Variants of an antibody Fv against Q10081

The target is the protein with UniProt accession Q10081, or possibly one domain of it. The site consists mainly of the end of a helix and the loop that follows, with a few neighbouring residues including the C-terminal leucine.

Target sequence: MSNLEFVYKYFNSLDVKELYDIYLLRTNVFVVEQKCAYPEVDEIDLKCGHLMLRNANGKLVAYARLIPEQQQTVRIGRVVVDPDERKNGYGRKLMLQALETSKQEFSSSKTFVLSSQEYAQPLYRSVGFKKCSDAYLEDGIPHVEMRLEL

Starting Fv: VH: EVQLLESGGGLVQPGGSLRLSCAASGFTFSSYAMSWVRQAPGKGLEWVSLISGSGDSTYYADSVKGRFTISRDNSKNTLYLQMNSLRAEDTAVYYCARTEDTGYNYYHMDVWGQGTTVTVSS VL: QAVLTQPASLSASPGASASLTCTLRSGINVGSFRIYWYQQKPGSPPQYLLRYKSDSDKQQGSGVPSRFSGSKDASANAGILLISGLQSEDEADYYCMIWYNWAWVFGGGTKLTVL

HC and LC denote the binder's heavy and light chains, numbered sequentially and not by an antibody scheme. The structures and effects on binding are a model's predictions, presumably sensible guesses, and none has been measured.

Round 1 is LC p.Trp102Lys, and predicted affinity decreases sharply against the starting design. In CDR-L3, the tryptophan rests against target Lys103, Ser109, Lys110 and Leu150 and hydrogen-bonds to the Ser109 backbone. With lysine, the Fv cannot be placed reliably. Losing the ring and bringing a positive charge near two target lysines are both plausible causes. The start remains the running best.

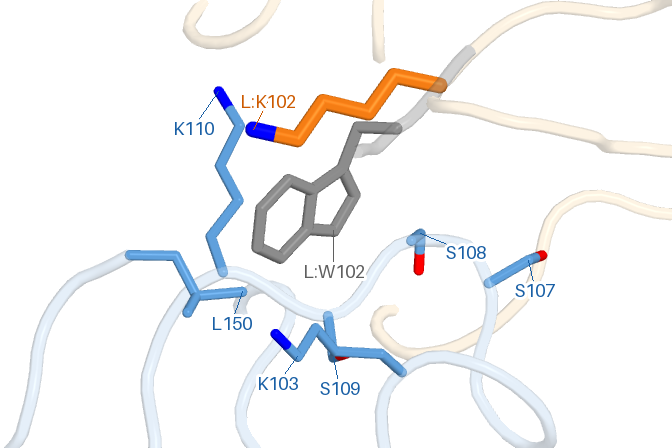
LC p.Trp102Lys near target Lys103, Ser109, Lys110 and Leu150, with the old side chain gray, the new one orange and target residues blue. Dashes in these pictures mark polar contacts in a single prediction; the text counts only contacts that most of the models share.

Round 2 is LC p.Trp102Tyr, and computed binding goes up. Tyrosine keeps the bond to the target Ser109 backbone and the packing against Ser109, Lys110 and Leu150, though not Lys103. The backbones of HC Gly103 and Tyr104 also gain hydrogen bonds to target Ser108, so the smaller ring may let CDR-H3 settle against the loop. The edit is carried forward.

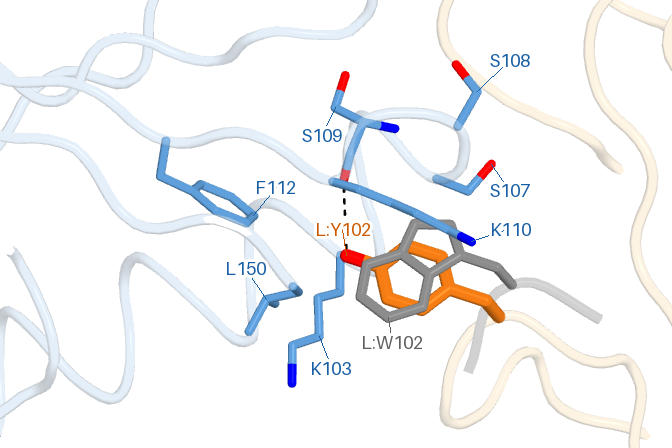
LC p.Trp102Tyr beside target Lys103, Ser109, Lys110 and Leu150.

Round 3, LC p.Phe33His, is expected to reduce affinity. The CDR-L1 phenylalanine lies against Gln104 on the target helix, and histidine keeps that contact while adding a hydrogen bond. HC Tyr104 gains bonds to target Glu69 and Ser107 as well. However, LC Trp99 loses its bond to the target Ser107 backbone, and LC Tyr102 leaves target Leu150. These CDR-L3 losses may outweigh the gains. The edit is dropped.

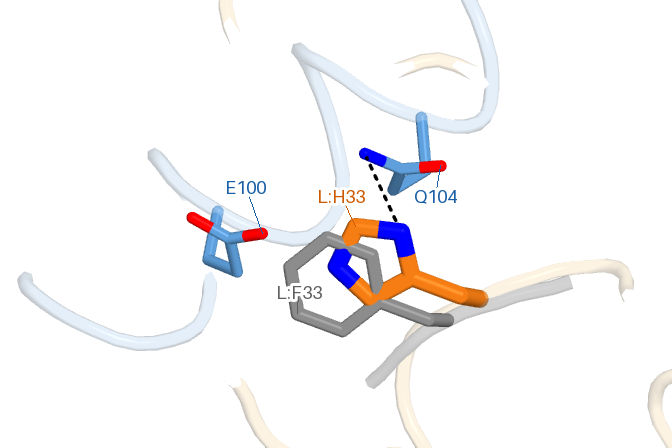
LC p.Phe33His with target Glu100 and Gln104.

In round 4, with LC p.Phe33His/p.Arg34His, computed binding goes down steeply. In the running best, LC Phe33 meets target Gln104 and its neighbour LC Arg34 forms a salt bridge with target Glu105. The variant gives no trustworthy complex to inspect. Removing the salt bridge may compound the cost of the first edit, but the second is not isolated here. Neither is kept.

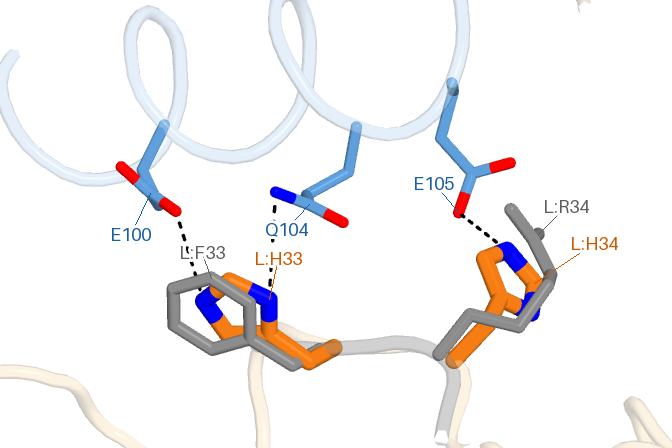
LC p.Phe33His/p.Arg34His facing target Glu100, Gln104 and Glu105.

Round 5 combines HC p.Asn105Tyr / LC p.Asn101Glu, and predicted affinity decreases greatly. HC Asn105, in CDR-H3, hydrogen-bonds to the backbone of target Glu105, Phe106 and Ser107, whereas LC Asn101, in CDR-L3, has no lasting target contact. The variant's binding mode is uncertain. Tyrosine may be too bulky so close to the target backbone, although the added glutamate could also be responsible. Both edits are set aside.

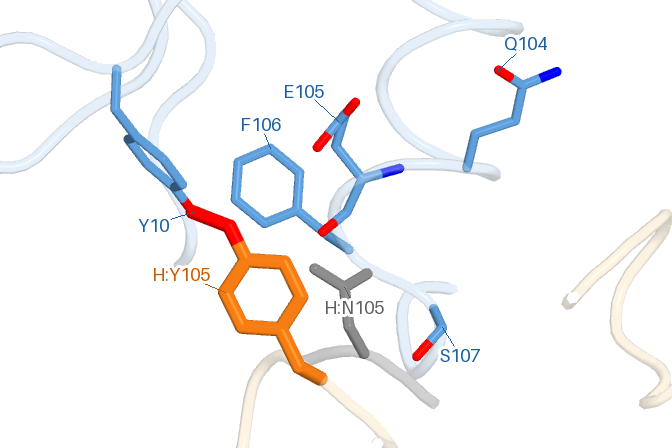
HC p.Asn105Tyr near target Gln104, Glu105, Phe106 and Ser107.

Round 6 combines HC p.Asn105Thr / LC p.Phe33Tyr, and predicted affinity increases. Threonine still touches target Glu105 and bonds to its backbone, but gives up asparagine's bonds to Phe106 and Ser107. Tyrosine preserves the ring contact with target Gln104, and its hydroxyl allows a new hydrogen bond to Glu100. Target Ser108 trades its bonds with HC Gly103 and Tyr104 for packing against HC Tyr59. The bond to the helix is a plausible source of the gain, but neither edit can be credited alone. Both enter the running best.

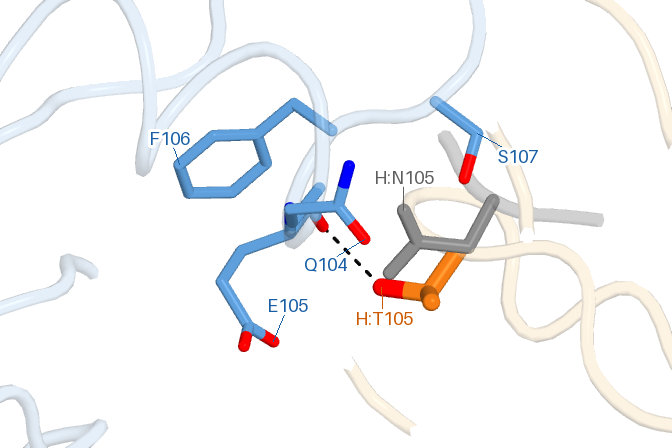
HC p.Asn105Thr near target Gln104, Glu105, Phe106 and Ser107.

Round 7, LC p.Ser32Tyr, leaves computed binding about the same. This CDR-L1 serine only grazes target Gln97, Glu100 and Gln104. Tyrosine leans on Gln97, and HC gains hydrogen bonds to target Ser108, but the bonds from LC Tyr33 to target Glu100 and from HC Ser57 to target Gln72 disappear. Gains and losses seem to cancel, and the running best stands.

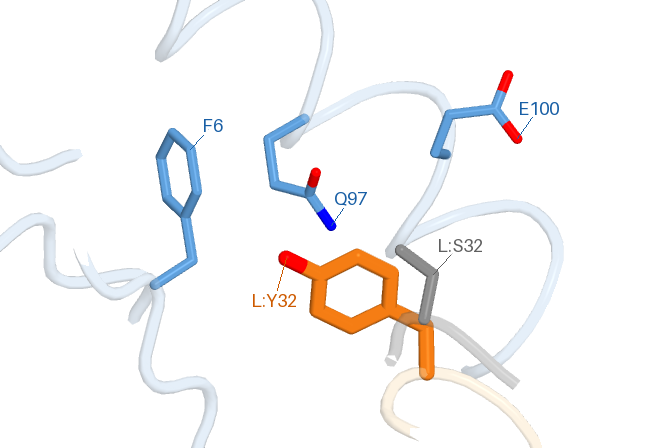
LC p.Ser32Tyr with target Phe6, Gln97 and Glu100.

Round 8, LC p.Tyr102Asp, is expected to reduce affinity greatly. In the running best, the tyrosine contacts target Lys103, Ser109, Lys110 and Leu150. Aspartate holds none of them steadily, and the Fv shifts, gaining HC bonds to target Ser108 while losing its bonds to target Gln72 and Glu100. A negative charge might seem suited to the nearby lysines, but this patch apparently needs a broad ring against their aliphatic stems. Tyrosine stays.

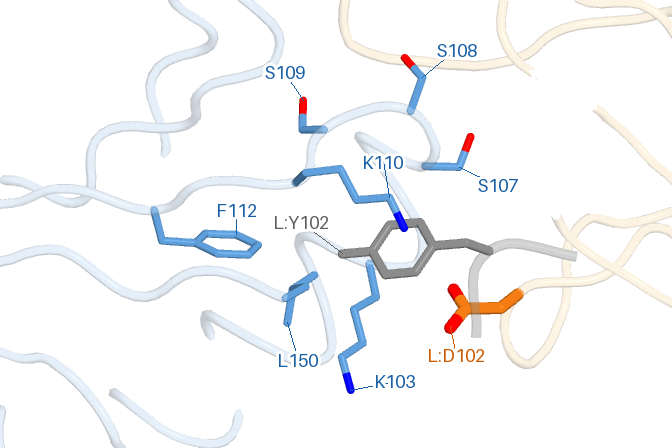
LC p.Tyr102Asp beside target Lys103, Ser109, Lys110 and Leu150.

With LC p.Lys53Arg in round 9, computed binding goes down. Both residues form a salt bridge from CDR-L2 to target Glu105, and the variant adds packing of HC Tyr59 against target Lys110 and of LC Tyr102 against target Ser107. The contacts do not explain the decline. Lysine is retained.

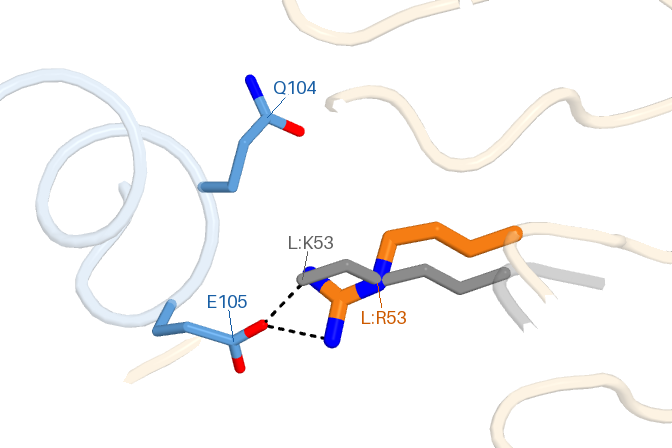
LC p.Lys53Arg with target Gln104 and Glu105.

Round 10 is LC p.Tyr33Phe/p.Tyr102Glu, and predicted affinity decreases sharply. The first edit removes the hydroxyl that bonds to target Glu100, and the second removes the ring lying against target Lys103, Ser109, Lys110 and Leu150. No dependable arrangement of the complex emerges. The results with lysine and aspartate make the second edit the likelier cause, though the pair cannot be separated. The running best is unchanged.

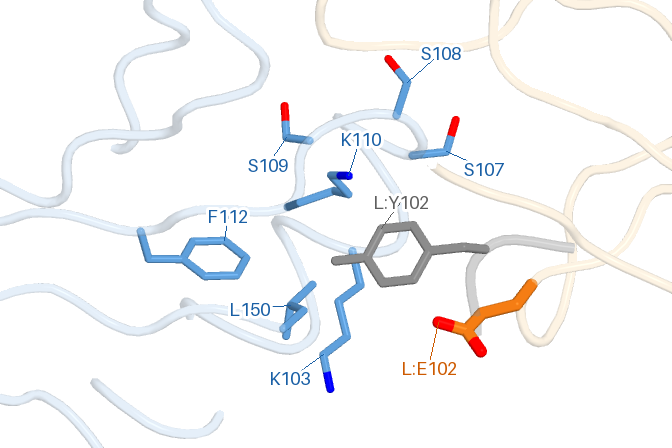
LC p.Tyr102Glu beside target Lys103, Ser109, Lys110 and Leu150.

Round 11, LC p.Ser32Thr, is expected to enhance affinity greatly. Where serine only brushes the helix, threonine hydrogen-bonds to target Gln97 and sits against Glu100. LC Tyr33 also moves its packing from target Gln104 to Glu100. The added methyl group probably supplies contact surface and helps orient the hydroxyl, without the bulk that tyrosine brings here. This variant becomes the running best.

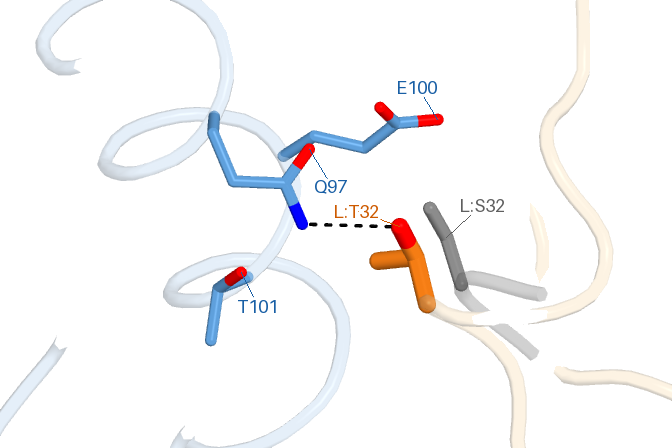
LC p.Ser32Thr with target Gln97, Glu100 and Thr101.

In round 12, LC p.Tyr102Trp leaves predicted affinity essentially unchanged. Tryptophan keeps the tyrosine's contacts and adds target Ser108, while LC Asn101 gains a bond to target Lys103. In exchange, packing is lost between HC Tyr59 and target Ser108 and between LC Tyr33 and target Glu100. Tyrosine's advantage in round 2 thus seems to depend on the surrounding sequence. The edit is not taken.

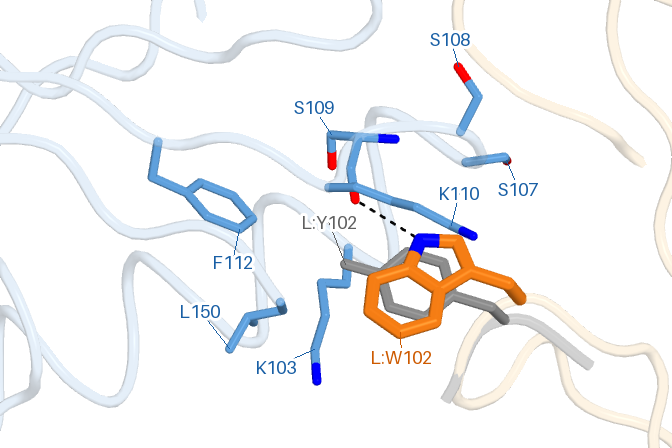
LC p.Tyr102Trp beside target Lys103, Ser108, Ser109, Lys110 and Leu150.

Round 13 is LC p.Arg34His, and computed binding stays about level. The salt bridge to target Glu105 gives way to a hydrogen bond, with the ring resting against Gln104 and Glu105. HC Gly103 and Tyr104 regain bonds to target Ser108, while HC loses some packing along that loop. A polar partner for the glutamate appears sufficient in this background, which has tyrosine at LC 33 where round 4 has histidine. The running best keeps arginine.

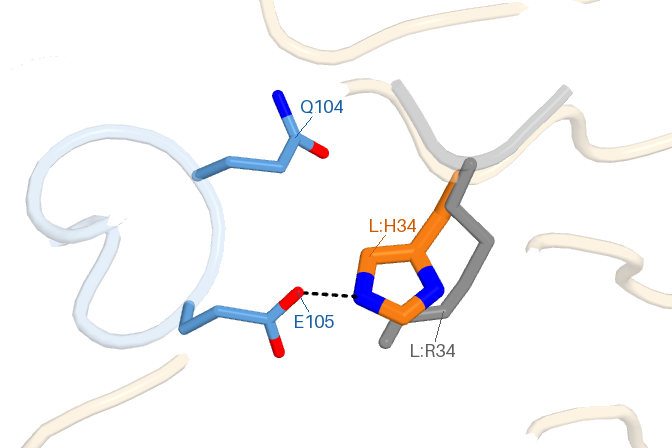
LC p.Arg34His with target Gln104 and Glu105.

Round 14 is LC p.Ile28Tyr/p.Arg34Leu, and computed binding goes down steeply. LC Ile28, in CDR-L1, makes no persistent target contact, while LC Arg34 pairs with target Glu105. The variant's placement is too uncertain to read contacts from. Leucine's side chain can offer the glutamate neither charge nor a hydrogen bond, but the new tyrosine might also distort CDR-L1. Neither edit is kept.

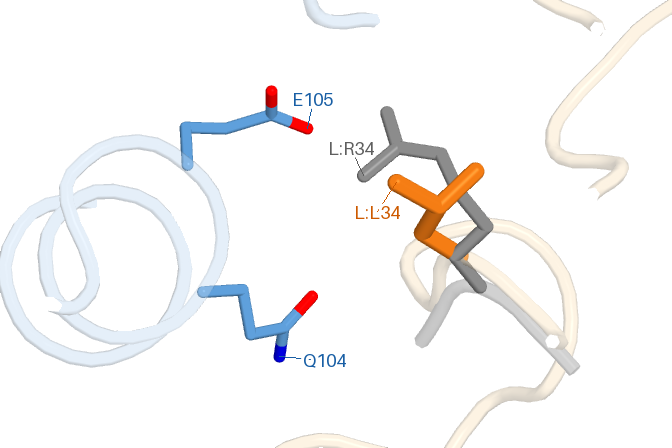
LC p.Arg34Leu with target Gln104 and Glu105.

The best design of the series is that of round 11, carrying HC p.Asn105Thr and LC p.Ser32Thr/p.Phe33Tyr/p.Trp102Tyr. Its predicted affinity is far above that of the start, and its interface is modelled with confidence.

Final Fv: VH: EVQLLESGGGLVQPGGSLRLSCAASGFTFSSYAMSWVRQAPGKGLEWVSLISGSGDSTYYADSVKGRFTISRDNSKNTLYLQMNSLRAEDTAVYYCARTEDTGYTYYHMDVWGQGTTVTVSS VL: QAVLTQPASLSASPGASASLTCTLRSGINVGTYRIYWYQQKPGSPPQYLLRYKSDSDKQQGSGVPSRFSGSKDASANAGILLISGLQSEDEADYYCMIWYNYAWVFGGGTKLTVL

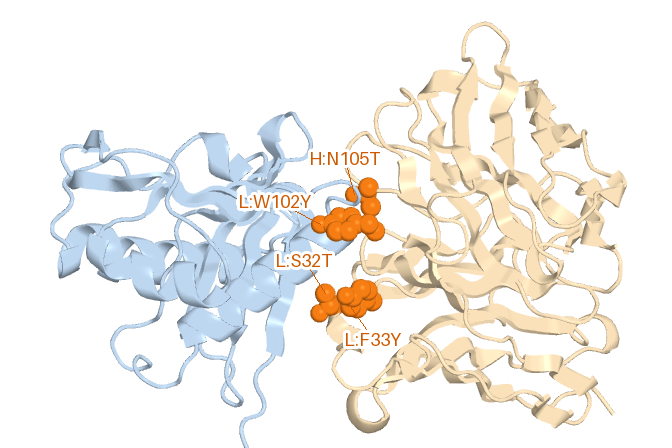
The whole final complex, with the target pale blue, the binder pale orange and side chains that differ from the start as orange spheres.

The predictions favor a binder that holds both the target helix and the loop after it. On the helix, they favor a small, branched hydroxyl residue, threonine, at LC 32 against target Gln97 and Glu100, with tyrosine beside it at LC 33. Target Glu105 is best served by lysine at LC 53, a hydrogen-bond donor such as arginine or histidine at LC 34, and a compact polar residue at HC 105 to reach its backbone. The support for HC Thr105 and LC Tyr33 comes from the two together.

Along the loop, the predictions favor aromatic residues. LC 102 needs tyrosine or tryptophan against target Lys103, Ser109, Lys110 and Leu150. HC Tyr59, Tyr104 and Tyr106 and LC Trp99 cover target Phe106 to Ser108, although none of them is varied here. The choices to avoid are a charged residue at LC 102, histidine at LC 33 and arginine at LC 53. On the weaker evidence of paired edits, a bulky ring at HC 105 and leucine at LC 34 also look unfavorable.